# Varying an antibody Fv against a bacterial acylphosphatase

The target is a bacterial acylphosphatase, a small enzyme that hydrolyzes acyl phosphates.

Target sequence: MHDHFPAETQHIARRAWRVRGRVQGVGFRAFVQRHGRALGLVGWAQNLPDGSVEVVAEGAPETLALLRDYLQQGPRWAVVTAVEEIPPPADLGHARHDFVIR

The binder is an antibody Fv with a heavy chain (HC) and a light chain (LC).

Starting design: VH: EVQLVQSGAEVKKPGESLKISCKGSGYNFLLTYMGWVRQMPGKGLEWMGDIEPFLDDTTYSEKFKVQVTISADKSISTAYLQWSSLKASDTAMYYCARLKKSFRGGGQVVDDYWGQGTLVTVSS VL: DIVMTQTPLSLSVTPGQPASISCRSSQSLLADDGNNLVHWYLQKPGQSPQLLIYKASNRASGVPDRFSGSGSGTDFTLKISRVEAEDVGVYYCSQEFQTPDTFGQGTKVEIK

Predicted structure:
Amino acid sequence: MHDHFPAETQHIARRAWRVRGRVQGVGFRAFVQRHGRALGLVGWAQNLPDGSVEVVAEGAPETLALLRDYLQQGPRWAVVTAVEEIPPPADLGHARHDFVIR
Amino acid sequence: EVQLVQSGAEVKKPGESLKISCKGSGYNFLLTYMGWVRQMPGKGLEWMGDIEPFLDDTTYSEKFKVQVTISADKSISTAYLQWSSLKASDTAMYYCARLKKSFRGGGQVVDDYWGQGTLVTVSS
Amino acid sequence: DIVMTQTPLSLSVTPGQPASISCRSSQSLLADDGNNLVHWYLQKPGQSPQLLIYKASNRASGVPDRFSGSGSGTDFTLKISRVEAEDVGVYYCSQEFQTPDTFGQGTKVEIK
């Protein structure tokens, strides 16, 4: 006979964004990694050939919303002109355990 | 309503320490940088540095990097500017300021908010 | 550091007349996305600075449309189509293209 302790399971979501502006060469990916890790998110930040940064993150929906707010701000030297949500990938591959820079 | 309220005017002697404050209200203090700007008497504006309070991530102008410390107390939504040893040349008005960046229709919108200023007078 | 040079440093204007302030940077402030990372502030007598124009040409919230900004690269202009008494003060351009942020010397605008 054991007491019933229903676990409260948070819903896990995956979201992705394309961040445009002066966002490469300004420490943007490191900024995203530090905030993603502090928020308990996994995923990556990656420079794209068009000068934008792709951000993929997985975790609690409310922390994903906070990360999006930080993407709008960016680090001191970045000038973020757009944060466009894009379809996330089907899985995170090697990034499922950490928030990494690619 | 967004407000930045700074601590009151200070009269100090050279060699004394000082910590002035800027309390933010009406917004999420953790989401935006808080900057400090110096204005010497009769002079223009100088950016000193800023802090991102969530990570305590500070950035300094090289001119001020060894002269002041920028910090924040997240629990009371307050940023600080601090000297360990004041000089007469530190006599100035000091402003805290933040830029609010937000997005509407895929474009960035920028608003600013400034504290009322803290006059620091350092005289021998 | 990026040097921001304003001209004139002082401007005396008859009420109702236009005013124009120039700001020149020591290097281009044009970002890869086409934005110029230049801002304009007004500091009225006895007051804190307030943002007028951001990214060269965008008016901040609540700024009257008599204020406009233009320019690209290294040369930027703030225009006031008709100066009013409440427009007196010191105007500053600034850049955030690279650290440290720097300001122009200021342009004092007075009513003649």
């Amino acid at each position: 006979m054991h007491d019933h302790f229903p676990a409260e399971t948070q819903h896990i979501a995956r979201r992705a964004w394309r961040v445009r502006g002066r966002v490469q060469g300004v420490g943007f990916r490191a900024f995203v990694q530090r905030h993603g890790r502090a928020l308990g998110l996994v995923g990556w930040a990656q420079n794209l050939p068009d000068g934008s940064v792709e951000v993929v993150a997985e975790g609690a929906p409310e922390t994903l919303a906070l990360l999006r707010d930080y993407l709008q701000q960016g680090p001191r030297w970045a000038v973020v002109t757009a944060v466009e949500e894009i379809p996330p990938p089907a899985d995170l591959g090697h990034a499922r355990h950490d928030f990494v820079i690619r | 309503e967004v407000q930045l309220v700074q601590s009151g005017a200070e009269v100090k002697k050279p060699g004394e320490s000082l910590k002035i404050s800027c309390k933010g209200s009406g917004y999420n203090f953790l989401l935006t940088y808080m900057g400090w700007v110096r204005q010497m008497p009769g002079k223009g504006l100088e950016w000193m540095g800023d802090i991102e309070p969530f990570l305590d991530d500070t950035t300094y102008s090289e001119k001020f990097k060894v002269q002041v410390t920028i910090s924040a107390d997240k629990s009371i939504s307050t940023a600080y500017l601090q000297w360990s040893s004041l000089k007469a040349s530190d006599t100035a008005m000091y402003y805290c300021a933040r830029l609010k960046k937000s997005f509407r229709g895929g474009g960035q919108v920028v608003d600013d908010y400034w504290g009322q200023g803290t006059l620091v007078t350092v005289s021998s | 550091d990026i040097v921001m040079t304003q001209t004139p440093l002082s401007l005396s204007v008859t009420p109702g007349q236009p005013a124009s302030i120039s700001c020149r940077s020591s290097q281009s402030l044009l970002a890869d996305d086409g934005n110029n990372l230049v801002h304009w502030y007004l500091q009225k007598p006895g007051q804190s600075p307030q943002l007028l124009i951001y990214k060269a040409s965008n008016r901040a919230s609540g700024v009257p449309d008599r204020f406009s900004g233009s320019g690209s690269g290294t040369d930027f202009t703030l225009k006031i189509s008709r100066v009013e008494a409440e427009d007196v003060g010191v105007y500053y351009c600034s850049q955030e293209f690279q650290t440290p942020d720097t300001f122009g010397q200021g342009t004092k605008v007075e009513i003649k």

The site spans helical target residues, including F31, R34, H35, A38, L39, Y70, Q72 and Q73, the loop from G74 to A78, and strand residues G21, R22 and V79 to V83. Numbering is sequential along each chain and follows no antibody scheme.

All structures and binding effects here are computed, not measured. Each design is compared with the working design, the best one up to that point.

## 1. HC Y to D at position 33

In the variant with Y to D at HC position 33, the binder's predicted hold on the target is weaker. This CDR-H1 tyrosine rests against target P75, and the variant gives no reliable pose. Aspartate is short and charged, so it is probably a poor substitute for an aromatic ring lying against proline.

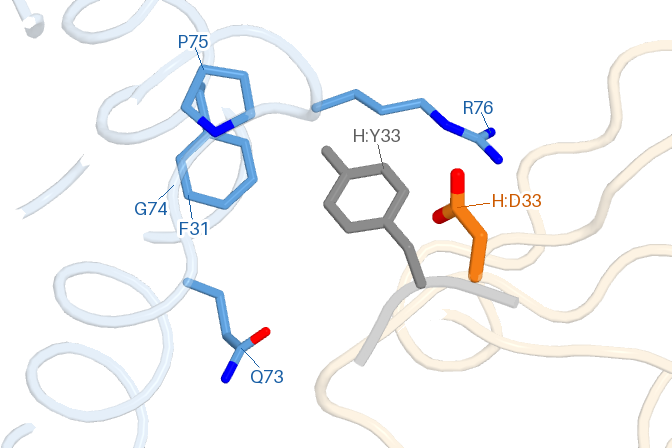
HC Y to D at position 33, with the old side chain gray, the new one orange, and target F31, Q73, G74, P75 and R76 blue. Each close-up shows one of several predicted models, with close polar atoms joined by dashes; some don't hold up in repeat predictions, and the text doesn't count them.

## 2. HC L to F at position 55

Swapping L to F at HC position 55 is expected to leave the Fv a weaker binder. In CDR-H2, the leucine lies against target R34 and H35. The new complex cannot be placed with confidence, but a larger, rigid ring may fit this helix surface less well.

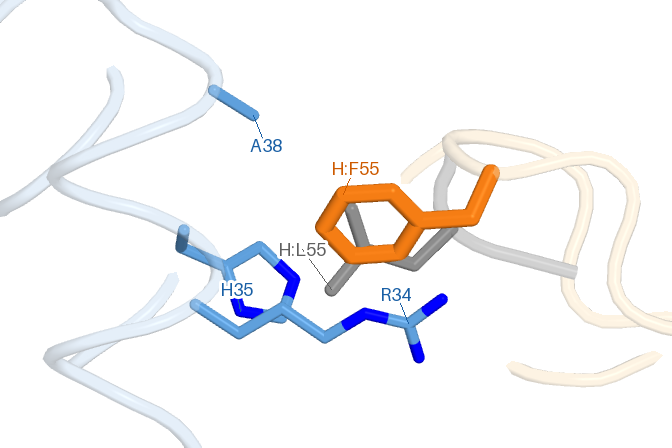
HC L to F at position 55, with target R34, H35 and A38.

## 3. HC Y to Q at position 33

Per the model, Y to Q at HC position 33 probably lowers affinity. No dependable pose shows what replaces the tyrosine's contact with target P75. Since neutral glutamine falls short as aspartate does, losing the tyrosine is a likelier cause than charge alone.

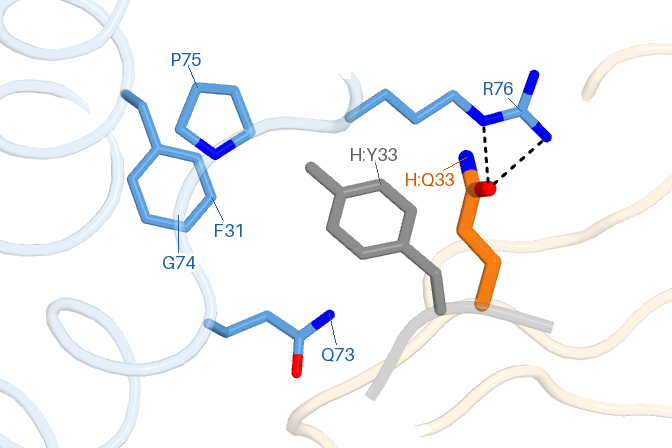
HC Y to Q at position 33, with target F31, Q73, G74, P75 and R76.

## 4. HC L to H at position 55

Predicted affinity after L to H at HC position 55 is greatly reduced. The variant's pose is uncertain. Histidine, like phenylalanine, brings a flat ring to where leucine meets target R34 and H35, and its polarity may add a further penalty.

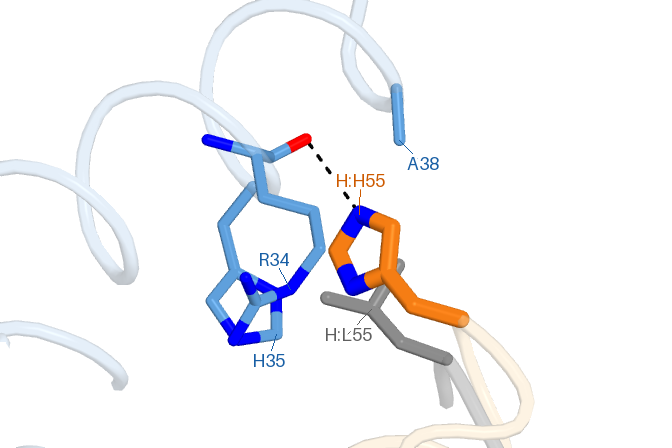
HC L to H at position 55, with target R34, H35 and A38.

## 5. HC K to R at position 101

Changing K to R at HC position 101 makes the Fv bind about the same in the model. The CDR-H3 lysine only grazes target Q72, Q73 and A78, and the arginine only grazes target R76. Elsewhere, HC F103 loses contact with target Q72, and HC Q108 loses its hydrogen bond to the backbone of target V80.

Exchanging one loosely engaged positive side chain for another appears to matter little. The starting sequence remains the working design.

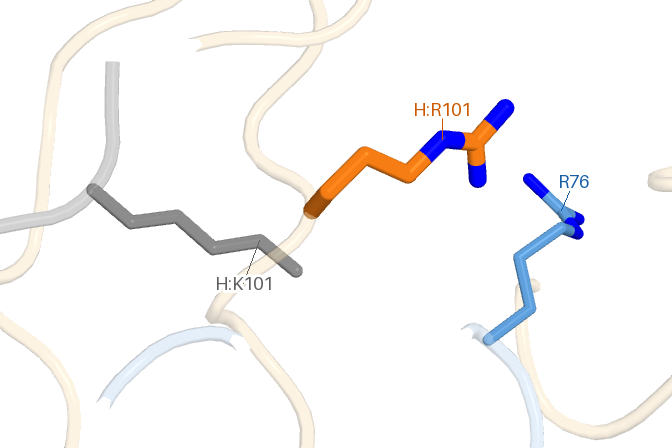
HC K to R at position 101, with target R76 and the old binder laid onto the new pose.

## 6. HC D to L at position 56 and LC D to N at position 33

With D to L at HC position 56 and D to N at LC position 33, the binder's modelled hold is stronger. HC position 56, in CDR-H2, has no steady target contact before or after. In CDR-L1, the aspartate skims target G21 and R22, whereas the asparagine settles against target T81.

The pose shifts. HC Y33 gains a hydrogen bond to the backbone of target G74, and HC T59 meets target R76, although HC K100 brings a like charge near that arginine. HC F103 and Q108 lose their contacts with target V80.

Removing negative charges may allow a better seating, but neither mutation can be credited alone. Both enter the working design.

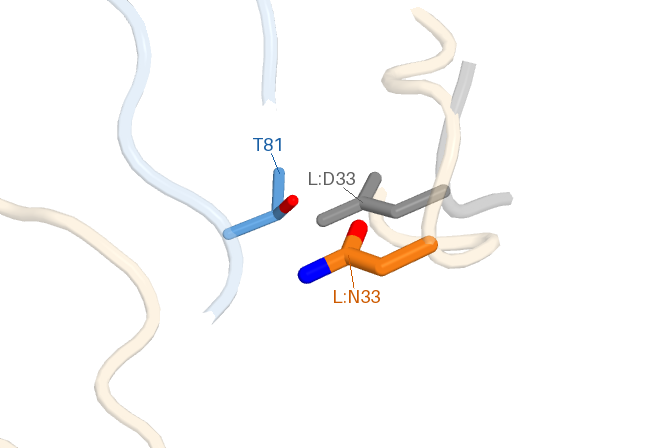
LC D to N at position 33, with target T81 and the old binder laid onto the new pose.

## 7. HC F to V at position 54

Swapping F to V at HC position 54 is predicted to leave a much weaker binder. This CDR-H2 phenylalanine nestles among target H35, A38, L39 and Y70, a largely hydrophobic helical patch. The variant has no trustworthy pose, but valine is probably too short to span that patch.

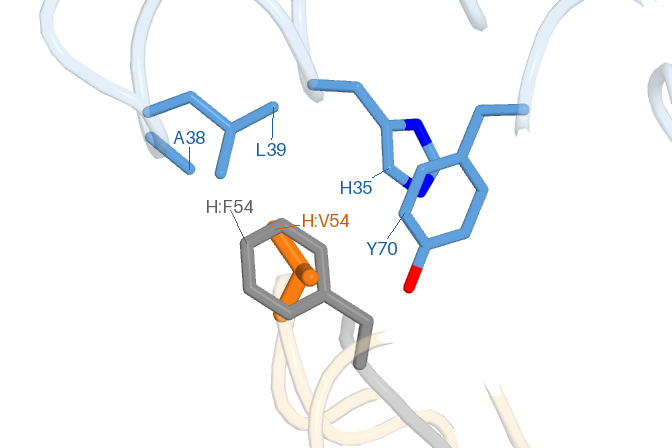
HC F to V at position 54, with target H35, A38, L39 and Y70.

## 8. HC Y to F at position 33 and LC F to Y at position 97

Per the model, Y to F at HC position 33 together with F to Y at LC position 97 probably lowers affinity. HC F33 still lies against target Q73 and R76 but lacks the tyrosine's hydrogen bonds to the backbone of target G74 and R76. LC position 97, in CDR-L3, keeps its backbone hydrogen bond to target R22.

HC K101 gains hydrogen bonds to the target loop, while HC W47 leaves target R76 and LC D32 loses its hydrogen bond to target T81. The missing HC hydroxyl is a plausible cause, though the LC mutation may contribute. Neither is kept.

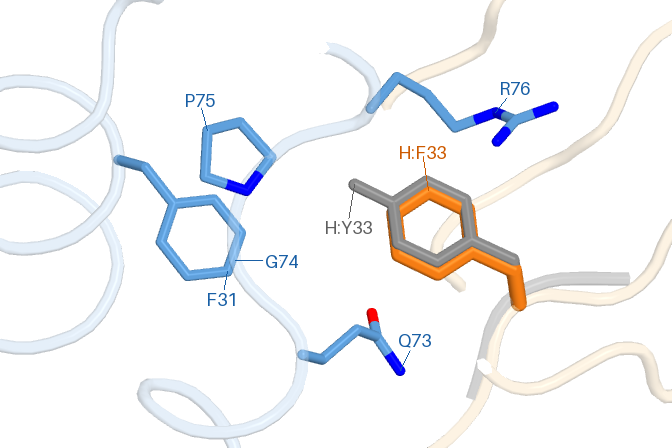
HC Y to F at position 33, with target F31, Q73, G74, P75 and R76.

## 9. HC D to Y at position 50

Computed affinity after D to Y at HC position 50 is sharply reduced. The CDR-H2 aspartate sits against target R76 and forms a salt bridge with it. The variant's pose is unresolved, but tyrosine cannot supply that charge, and its bulk may crowd the arginine.

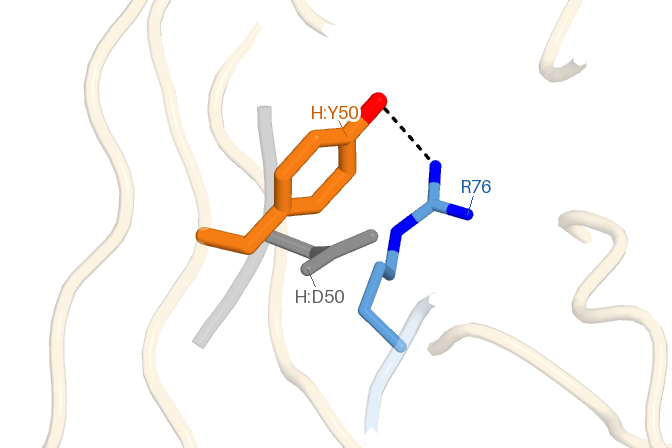
HC D to Y at position 50, with target R76.

## 10. HC F to Y at position 54

In the variant with F to Y at HC position 54, the predicted hold is far weaker. No reliable pose emerges, although only a hydroxyl is added. The patch formed by target H35, A38, L39 and Y70 may offer that group neither room nor a hydrogen-bond partner, so an aromatic ring alone seems insufficient.

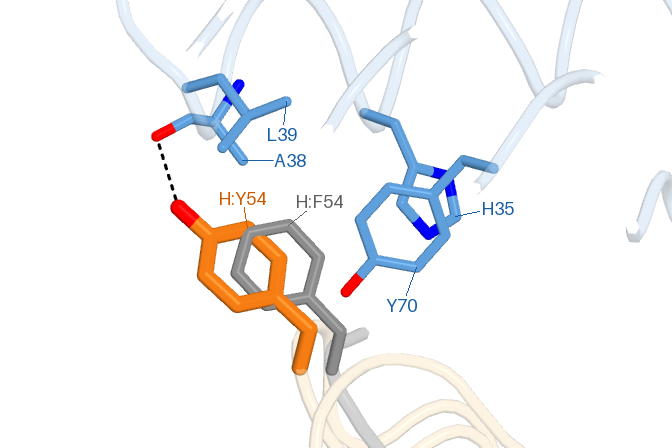
HC F to Y at position 54, with target H35, A38, L39 and Y70.

## 11. LC T to K at position 99

Swapping T to K at LC position 99 is expected to leave a much stronger binder. In CDR-L3, both side chains lie against target W77. Around them, HC W47 moves from target R76 to W77, HC Y33 reaches target F31, and HC E52 closes against target H35. HC T59 leaves target R76, and HC Y33 loses its hydrogen bond to target G74.

Lysine's long chain and positive tip can suit a tryptophan ring, but the local contact alone does not explain so large a gain. The mutation joins the working design.

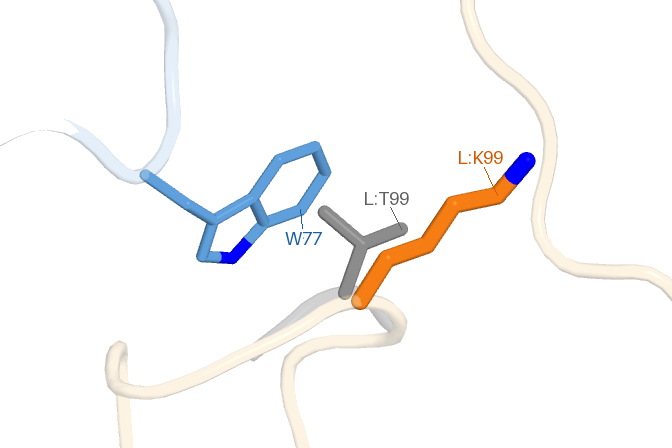
LC T to K at position 99, with target W77 and the old binder laid onto the new pose.

## 12. HC D to R at position 50 and F to I at position 54

Per the model, D to R at HC position 50 with F to I at HC position 54 probably lowers affinity severely. The salt bridge to target R76 gives way to neighboring positive charges. Isoleucine keeps contact with target A38 and Y70 but misses H35 and L39.

The pose shifts, and despite new contacts such as HC L31 with target L66, HC Y33 comes away from target F31, P75 and R76. Repulsion and an underfilled patch could both contribute.

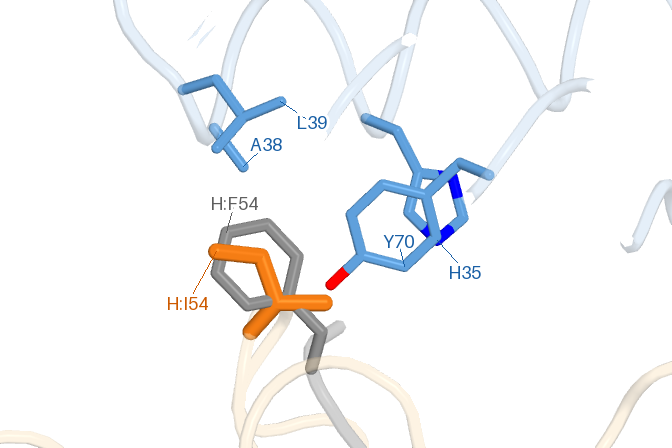
HC F to I at position 54, with target H35, A38, L39 and Y70.

## 13. HC F to I at position 54 and LC E to L at position 96

Predicted affinity after F to I at HC position 54 and E to L at LC position 96 is greatly reduced. The complex cannot be placed reliably. One mutation takes the ring from the helical patch, and the other removes a CDR-L3 salt bridge to target R76. Their shares of the loss cannot be separated.

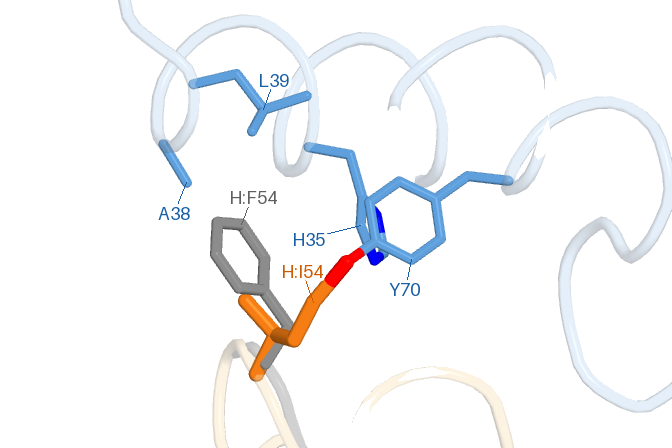
HC F to I at position 54, beside target H35, A38, L39 and Y70.

## 14. HC D to N at position 50 and L to K at position 55

Changing D to N at HC position 50 and L to K at HC position 55 makes the Fv bind far worse in the model. With no dependable pose, the explanation is inferred. Asparagine keeps aspartate's shape but not the charge that pairs with target R76, while lysine puts a positive charge where leucine touches target R34 and H35. Either or both may be responsible.

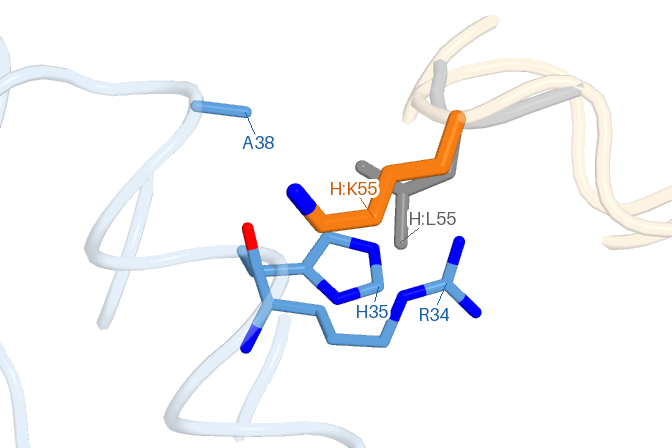
HC L to K at position 55, with target R34, H35 and A38 and the variant laid onto the earlier design's pose.

## 15. HC F to V at position 103

In the variant with F to V at HC position 103, the computed hold is stronger. The CDR-H3 phenylalanine covers target Q72, V80, T81 and A82. Valine gives up A82, keeps the rest and adds a backbone hydrogen bond to Q72. HC L99 also gains a backbone hydrogen bond to target Q73, and HC Q108 meets target V79.

The smaller side chain may let CDR-H3 lie closer to the target. The working design takes this mutation.

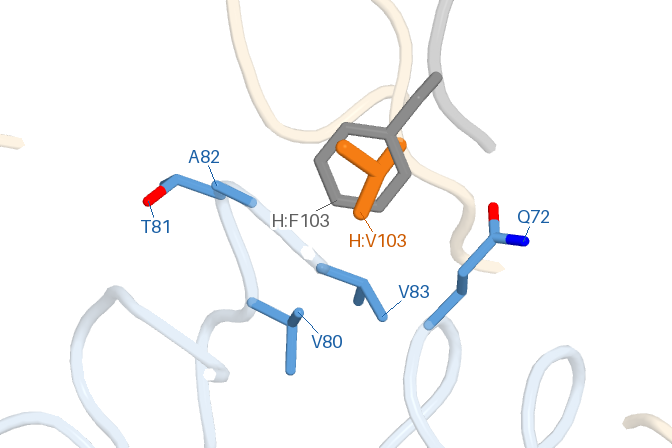
HC F to V at position 103, with target Q72, V80, T81, A82 and V83.

## 16. LC E to V at position 96

Swapping E to V at LC position 96 is predicted to leave a weaker binder. Glutamate forms a salt bridge with target R76, whereas valine merely brushes target R22 and W77. HC Y33 and K101 gain hydrogen bonds to the target backbone, but some packing against target Q73, H35 and W77 is lost. The new bonds apparently cannot make up for these losses, and the glutamate stays.

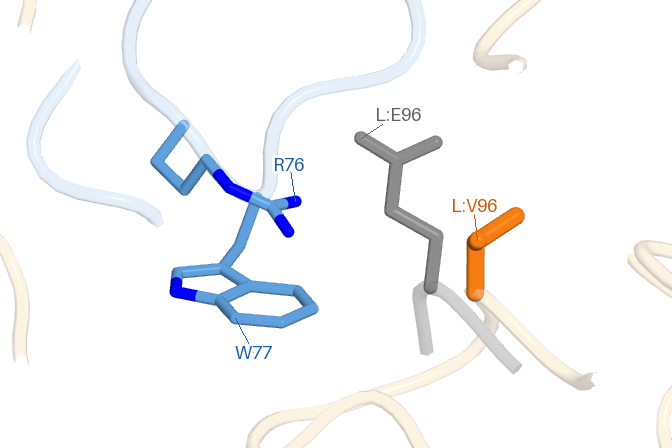
LC E to V at position 96, with target R76 and W77.

## What this target wants from a binder

Design 15 is the best overall, with predicted binding far better than the start and a confidently modelled interface. It carries HC D to L at position 56, HC F to V at position 103, LC D to N at position 33 and LC T to K at position 99.

Final design: VH: EVQLVQSGAEVKKPGESLKISCKGSGYNFLLTYMGWVRQMPGKGLEWMGDIEPFLLDTTYSEKFKVQVTISADKSISTAYLQWSSLKASDTAMYYCARLKKSVRGGGQVVDDYWGQGTLVTVSS VL: DIVMTQTPLSLSVTPGQPASISCRSSQSLLADNGNNLVHWYLQKPGQSPQLLIYKASNRASGVPDRFSGSGSGTDFTLKISRVEAEDVGVYYCSQEFQKPDTFGQGTKVEIK

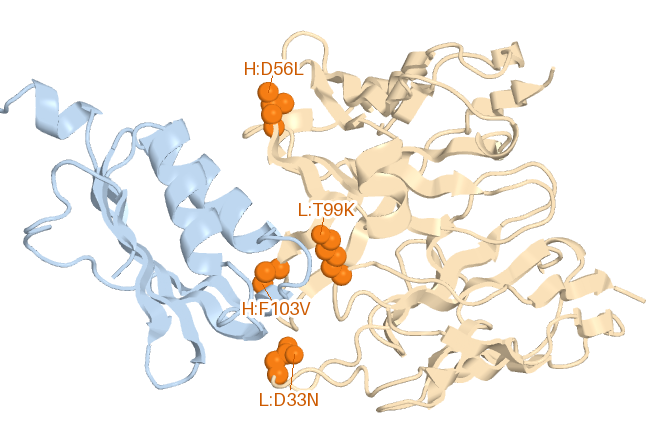
The final complex, with the target pale blue, the binder pale orange and side chains that differ from the start as orange spheres.

On the target's helices, the predictions favor closely fitted hydrophobic side chains: phenylalanine at HC position 54 against H35, A38, L39 and Y70, and leucine at HC position 55 against R34 and H35. At the target's loop, they favor HC Y33 against P75, LC K99 against W77, and acidic partners for R76 at HC position 50 and LC position 96. LC D101 also pairs with that arginine, though it is not varied.

Near the target's strands, the predictions prefer compact valine to phenylalanine at HC position 103. They support neutral HC L56 and LC N33 as a pair. They argue against removing the negative charges around target R76, shrinking HC F54 or adding a hydroxyl to it, putting a ring at HC position 55, and trading HC Y33 for a smaller polar residue.